The starting design is a nanobody set against a largely helical face of a PadR family transcriptional regulator from Eubacterium.

Target: MASKNYFLNGVAELLILSILKNQDTYIYDIKKTISELTNDILPMSQNTIYAAAYKLENEEKISEYSKLVGRKRTRIYYHIEEPGLAYLEKLTSDYQMVTTNVCKILDYLSSNREENADE

Starting nanobody: EVQLVESGGGLVQPGGSLTLSCAASGFTSSDDGMAWYRQAPGKKRELVAGIMEDGPTFYMDSVKGRFTISRDNAKNSVYLQMNSLRAEDTAVYYCARLVIDPEIDGMRIDSWGQGTLVTVSS

The nanobody's framework and CDR2 lie along the target's surface from N47 to K61, while CDR3 covers target Y50 and Y54 and pairs with a strand at target I76. Numbering is sequential along each chain, not by an antibody scheme, and all substitutions are in the binder. Every structure and binding effect here comes from computed models of the complex, not from measurement.

What does D105→W do, given that this CDR3 aspartate hydrogen-bonds to target Y50 and the backbone of I27 and Y28, and rests against R75? It is predicted to be severely damaging. The mutant cannot be placed reliably on the target, which suggests that this particular design depends on those hydrogen bonds.

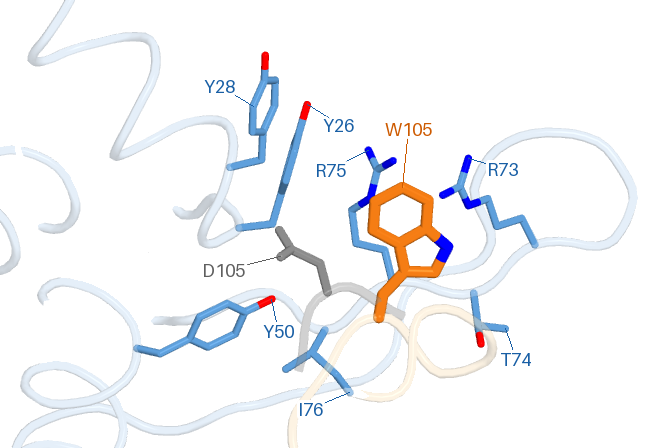
D105→W is overlaid on the earlier pose near target Y28, Y50 and R75, with the old side chain gray, the new one orange and target residues blue. In every panel, a dashed line is a polar contact in that particular model; the description keeps to bonds found in a majority of the models.

In CDR3, I100 lies against target Y50, and G106 grazes target Y50 and I76. How does I100→L + G106→F fare? It is computed to be highly unfavorable, and no dependable binding mode emerges. A ring may not fit in the glycine's place, though the leucine could also be responsible.

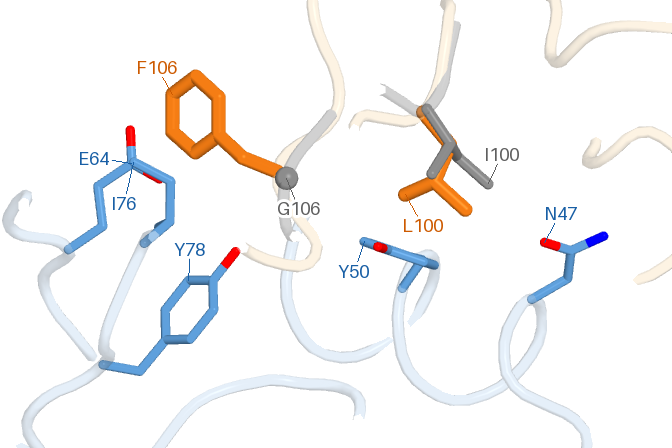
I100→L + G106→F is overlaid on the earlier pose near target Y50, I76 and Y78.

What follows from M52→F, where the CDR2 methionine touches N47 and A51 on a target helix? It is predicted to be tolerated, with no clear change, so the start remains the working design. The ring adds target Y50 to those contacts and binder P56 meets target N47, but binder E53 loses its hydrogen bond to N47. Gains and losses plausibly cancel.

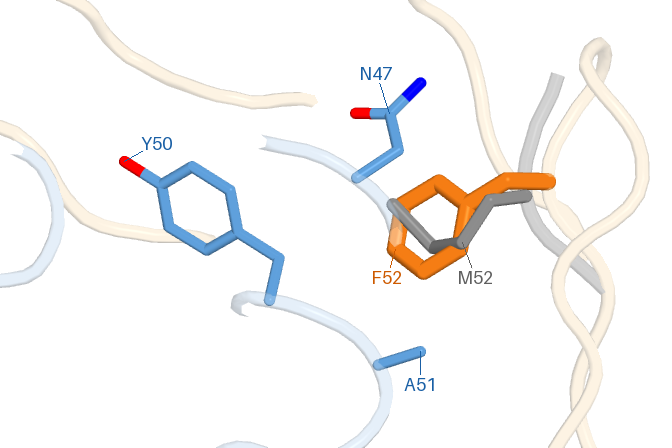
M52→F is shown beside target N47, Y50 and A51.

D32 in CDR1 has no lasting target contact, and E53 in CDR2 hydrogen-bonds to target N47. What does D32→Y + E53→S do? The pair is expected to help, and this mutant becomes the working design. Serine keeps the hydrogen bond, while tyrosine finds no steady partner. The contacts do not explain the gain or show which substitution supplies it.

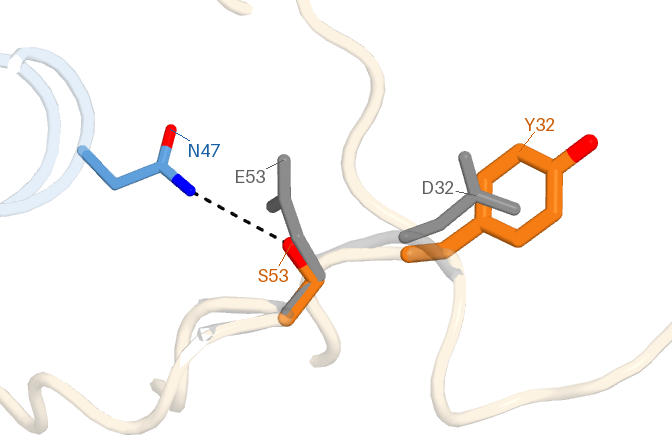
D32→Y + E53→S is shown with target N47.

What happens with F58→R + D105→R? CDR2's F58 rests on target A51, Y54 and K55, while binder D105 bonds to target Y50 and the I27 and Y28 backbone. The mutant is predicted to weaken binding greatly and has no trustworthy placement. Arginine at 58 may be repelled by target K55, and at 105 it cannot accept hydrogen bonds as aspartate does.

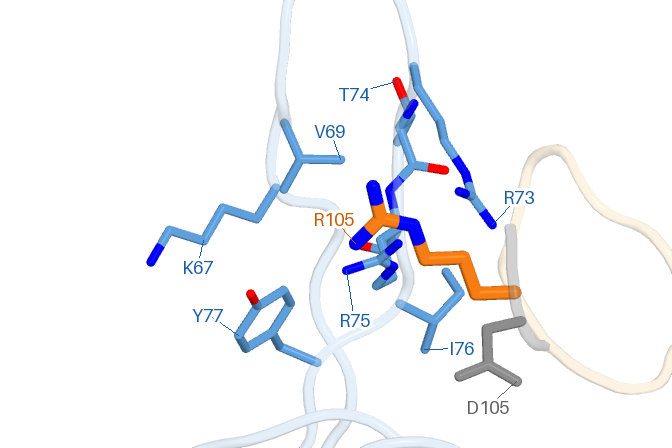
D105→R is overlaid on the earlier pose near target R73, T74 and R75.

How does G106→P turn out, at the CDR3 glycine that brushes target Y50 and I76? It is expected to hurt badly. Proline contacts target I76, but neighboring binder D105 loses its hold on target I27. The rigid ring probably distorts the loop.

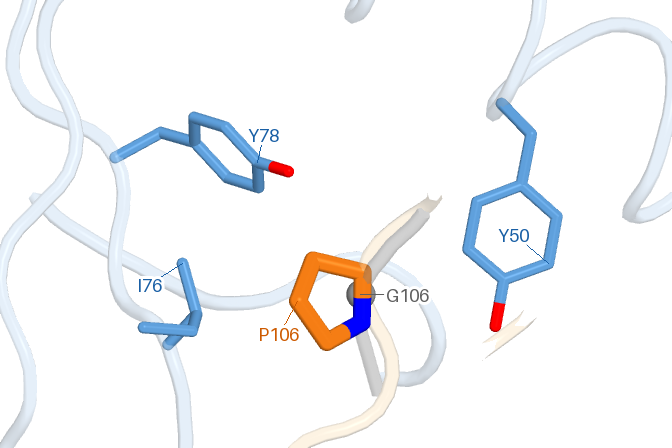
G106→P is shown beside target Y50, I76 and Y78.

And M52→L, at the methionine lying against target N47 and A51? This is computed to be strongly unfavorable. Leucine touches the same residues, and binder D105 even gains a hydrogen bond to target Q46, so the contacts leave the result unexplained. Its forked shape may fit less well than a flexible methionine or flat phenylalanine.

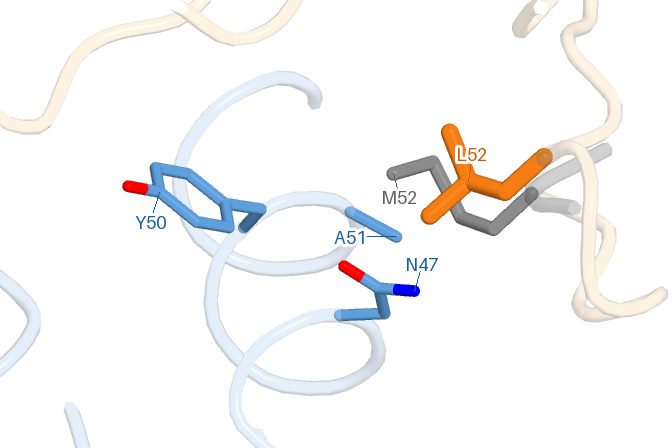
M52→L is shown beside target N47, Y50 and A51.

What does G106→A make of the glycine's faint contact with target Y50 and I76? It is predicted to be advantageous and joins the working design. Alanine settles against target I76, and binder R108 gains a salt bridge to target E64, although binder P56 leaves target T48. A methyl group seems to fill a small space without proline's constraint or phenylalanine's bulk.

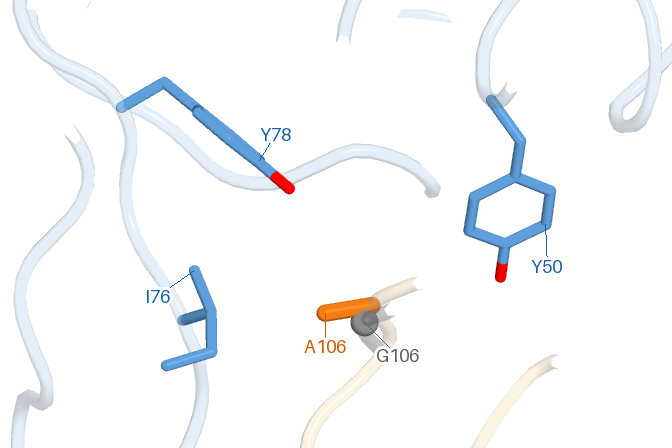
G106→A is shown beside target Y50, I76 and Y78.

CDR2's D54 touches and hydrogen-bonds to target N47, while CDR3's I104 lies against target I76 and pairs with its backbone. What comes of D54→Y + I104→L? The combination is predicted to be very damaging, leaving no reliable model of the complex. Tyrosine may be too large for the polar contact, or leucine less suited to strand pairing than the β-branched isoleucine.

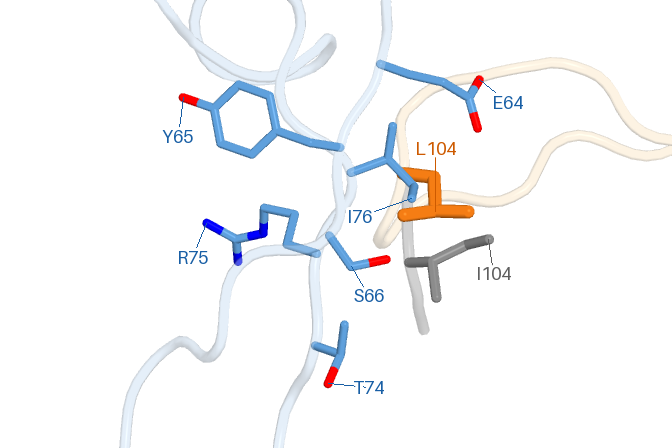
I104→L is overlaid on the earlier pose near target T74, R75 and I76.

How does S29→F + D105→W fare, when CDR1's S29 has no steady contact and binder D105 now bonds to target Y50 and the Y28 backbone? It is predicted to strengthen binding, and both substitutions are carried forward. Binder F29 makes no lasting contact, but W105 spreads across target Y26, I27, Y28, Q46 and R75, while binder P102 loses a backbone hydrogen bond to target R73. Broad packing plausibly outweighs the lost bonds. Since the same tryptophan is computed to be highly unfavorable in the starting design, it appears to need F29 or the substitutions already kept.

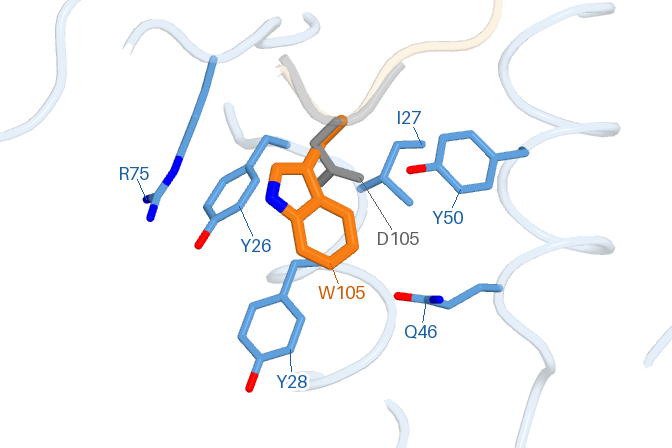
D105→W is shown among target Y26, I27, Y28, Q46, Y50 and R75.

What about D54→N + I104→L, which alters the aspartate bonded to target N47 and the isoleucine paired with target I76? This mutant is expected to hurt. Both hydrogen bonds survive and leucine also reaches target T74, so the contacts offer no clear cause. The aspartate's charge or the isoleucine's branching may matter.

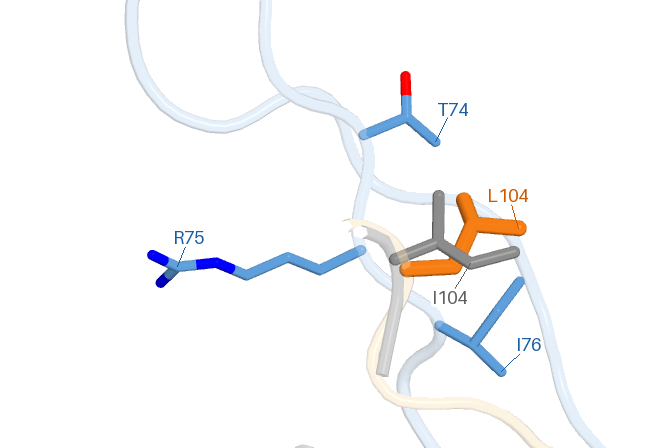
I104→L is shown beside target T74, R75 and I76.

In CDR3, M107 lies on target Y50 and Y54, and I104 on target I76. What does I104→L + M107→Y do? It is computed to be very unfavorable. The old contacts persist, tyrosine adds a hydrogen bond to target N47 and leucine reaches target T74, but binder W105 loses target Y26. The larger ring may shift the loop, though the leucine's share is unresolved.

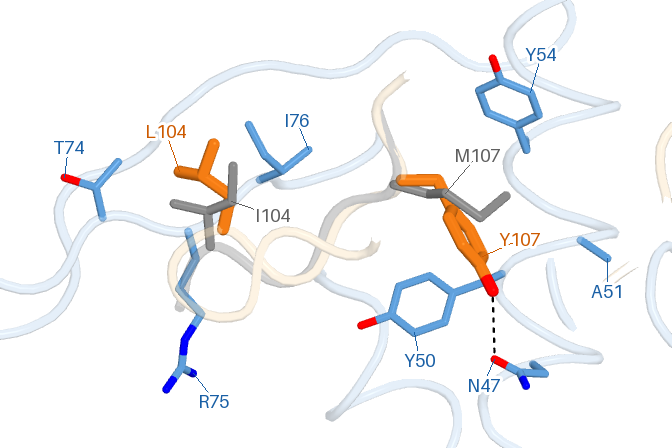
I104→L + M107→Y is shown with target N47, Y50, Y54, T74 and I76.

What results from M52→F + W105→D, replacing the methionine on target N47 and A51 and the tryptophan on the patch around target Y28? Binding is predicted to weaken sharply. Aspartate recovers its original hydrogen bonds, phenylalanine keeps the methionine's partners, and binder E103 gains a backbone bond to target R73. However, binder D54 loses target N47, and binder F58 loses target K55. Giving up the tryptophan's packing is a likely cost, but the phenylalanine tolerated earlier may now unsettle CDR2.

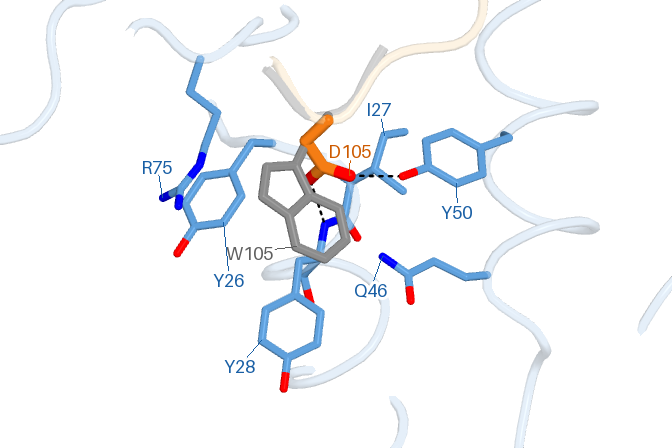
W105→D is shown among target I27, Y28, Y50 and R75.

Binder D54 bonds to target N47, while I109 in CDR3 only skims target Y54. How does D54→N + I109→T turn out? It is expected to hurt greatly, and the binder's position becomes uncertain. Because another mutant with N54 keeps its placement, suspicion falls on the threonine, which may deprive the loop of hydrophobic support.

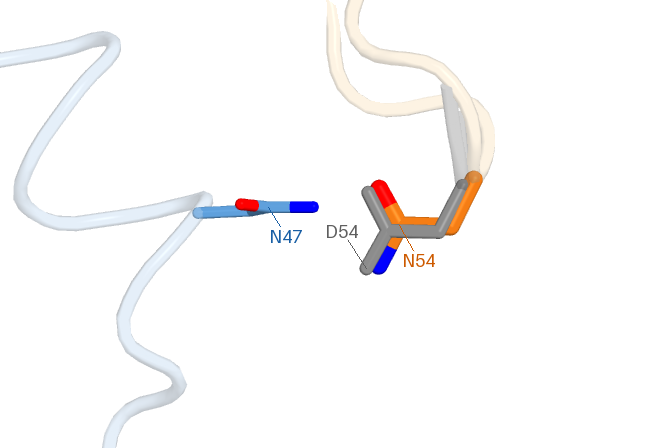
D54→N is overlaid on the earlier pose beside target N47.

What does D54→T + W105→I do, at the contacts with target N47 and the patch around target Y28? It is predicted to be heavily damaging, with no convincing bound arrangement. Isoleucine probably cannot cover the surface that tryptophan does, and threonine may miss the hydrogen bond.

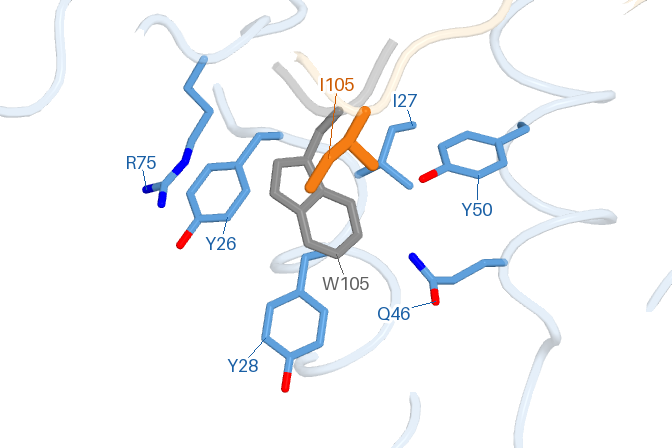
W105→I is shown with target Y26, Y28, Q46 and R75.

How does M52→F + R108→D fare, with binder M52 on target N47 and A51 and CDR3's R108 salt-bridged to target E64? It is computed to be strongly unfavorable, and no credible pose results. Putting a negative charge opposite target E64 is the likely problem, although the phenylalanine may contribute.

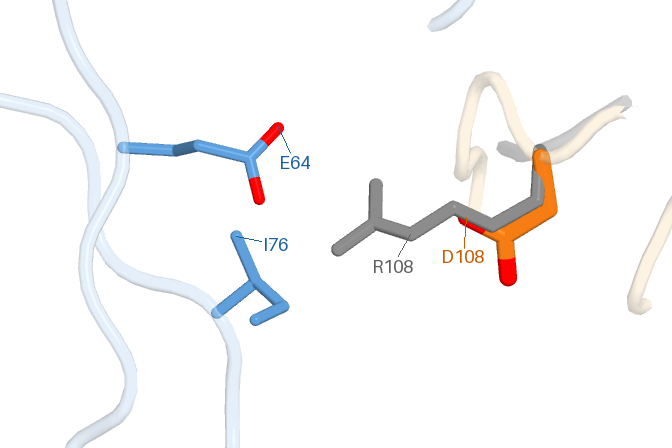
R108→D is overlaid on the earlier pose near target E64 and I76.

The best design of the series carries S29→F + D32→Y + E53→S + D105→W + G106→A. Its interface is modelled with confidence, and it is computed to be far more favorable than the start.

Its sequence: EVQLVESGGGLVQPGGSLTLSCAASGFTFSDYGMAWYRQAPGKKRELVAGIMSDGPTFYMDSVKGRFTISRDNAKNSVYLQMNSLRAEDTAVYYCARLVIDPEIWAMRIDSWGQGTLVTVSS

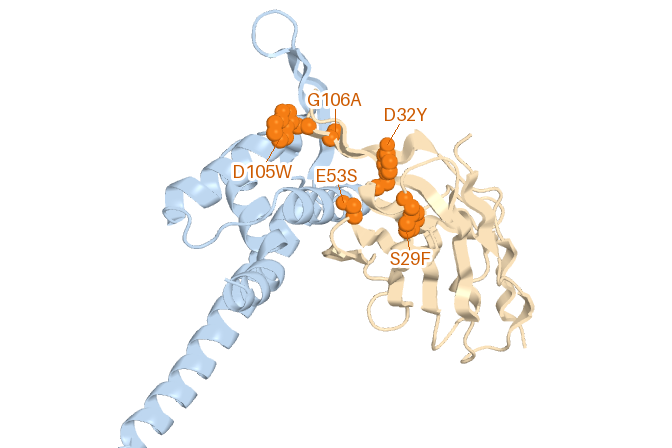
The whole final complex is shown with the target pale blue, the binder pale orange and the side chains that differ from the start as orange spheres.

The predictions favor a binder that covers the target's helical face with hydrophobic side chains. Binder L47, F58, L98, I100 and M107 gather around target Y50 and Y54, with binder M52 over target N47 and A51 and binder M60 over target N58 and E59. Polar contacts complete the site: binder Y37 bonds to target Y54, binder D54 to target N47, binder D61 to target K55 and K61, and binder R108 to target E64. In CDR3, the favored combination is isoleucine at 104 paired with the target's strand, a small alanine at 106 against target I76, and a broad tryptophan at 105, the latter only in the company of other retained substitutions.

The predictions argue against proline at binder position 106 and leucine at 52. Less certainly, since the evidence comes from paired substitutions, they also disfavor aromatic rings at 106 or 107, arginine at 58 or 105, an acid at 108, and replacing D54, I104 or I109. An added contact is no guarantee of a predicted gain, especially when a neighboring contact is lost in exchange.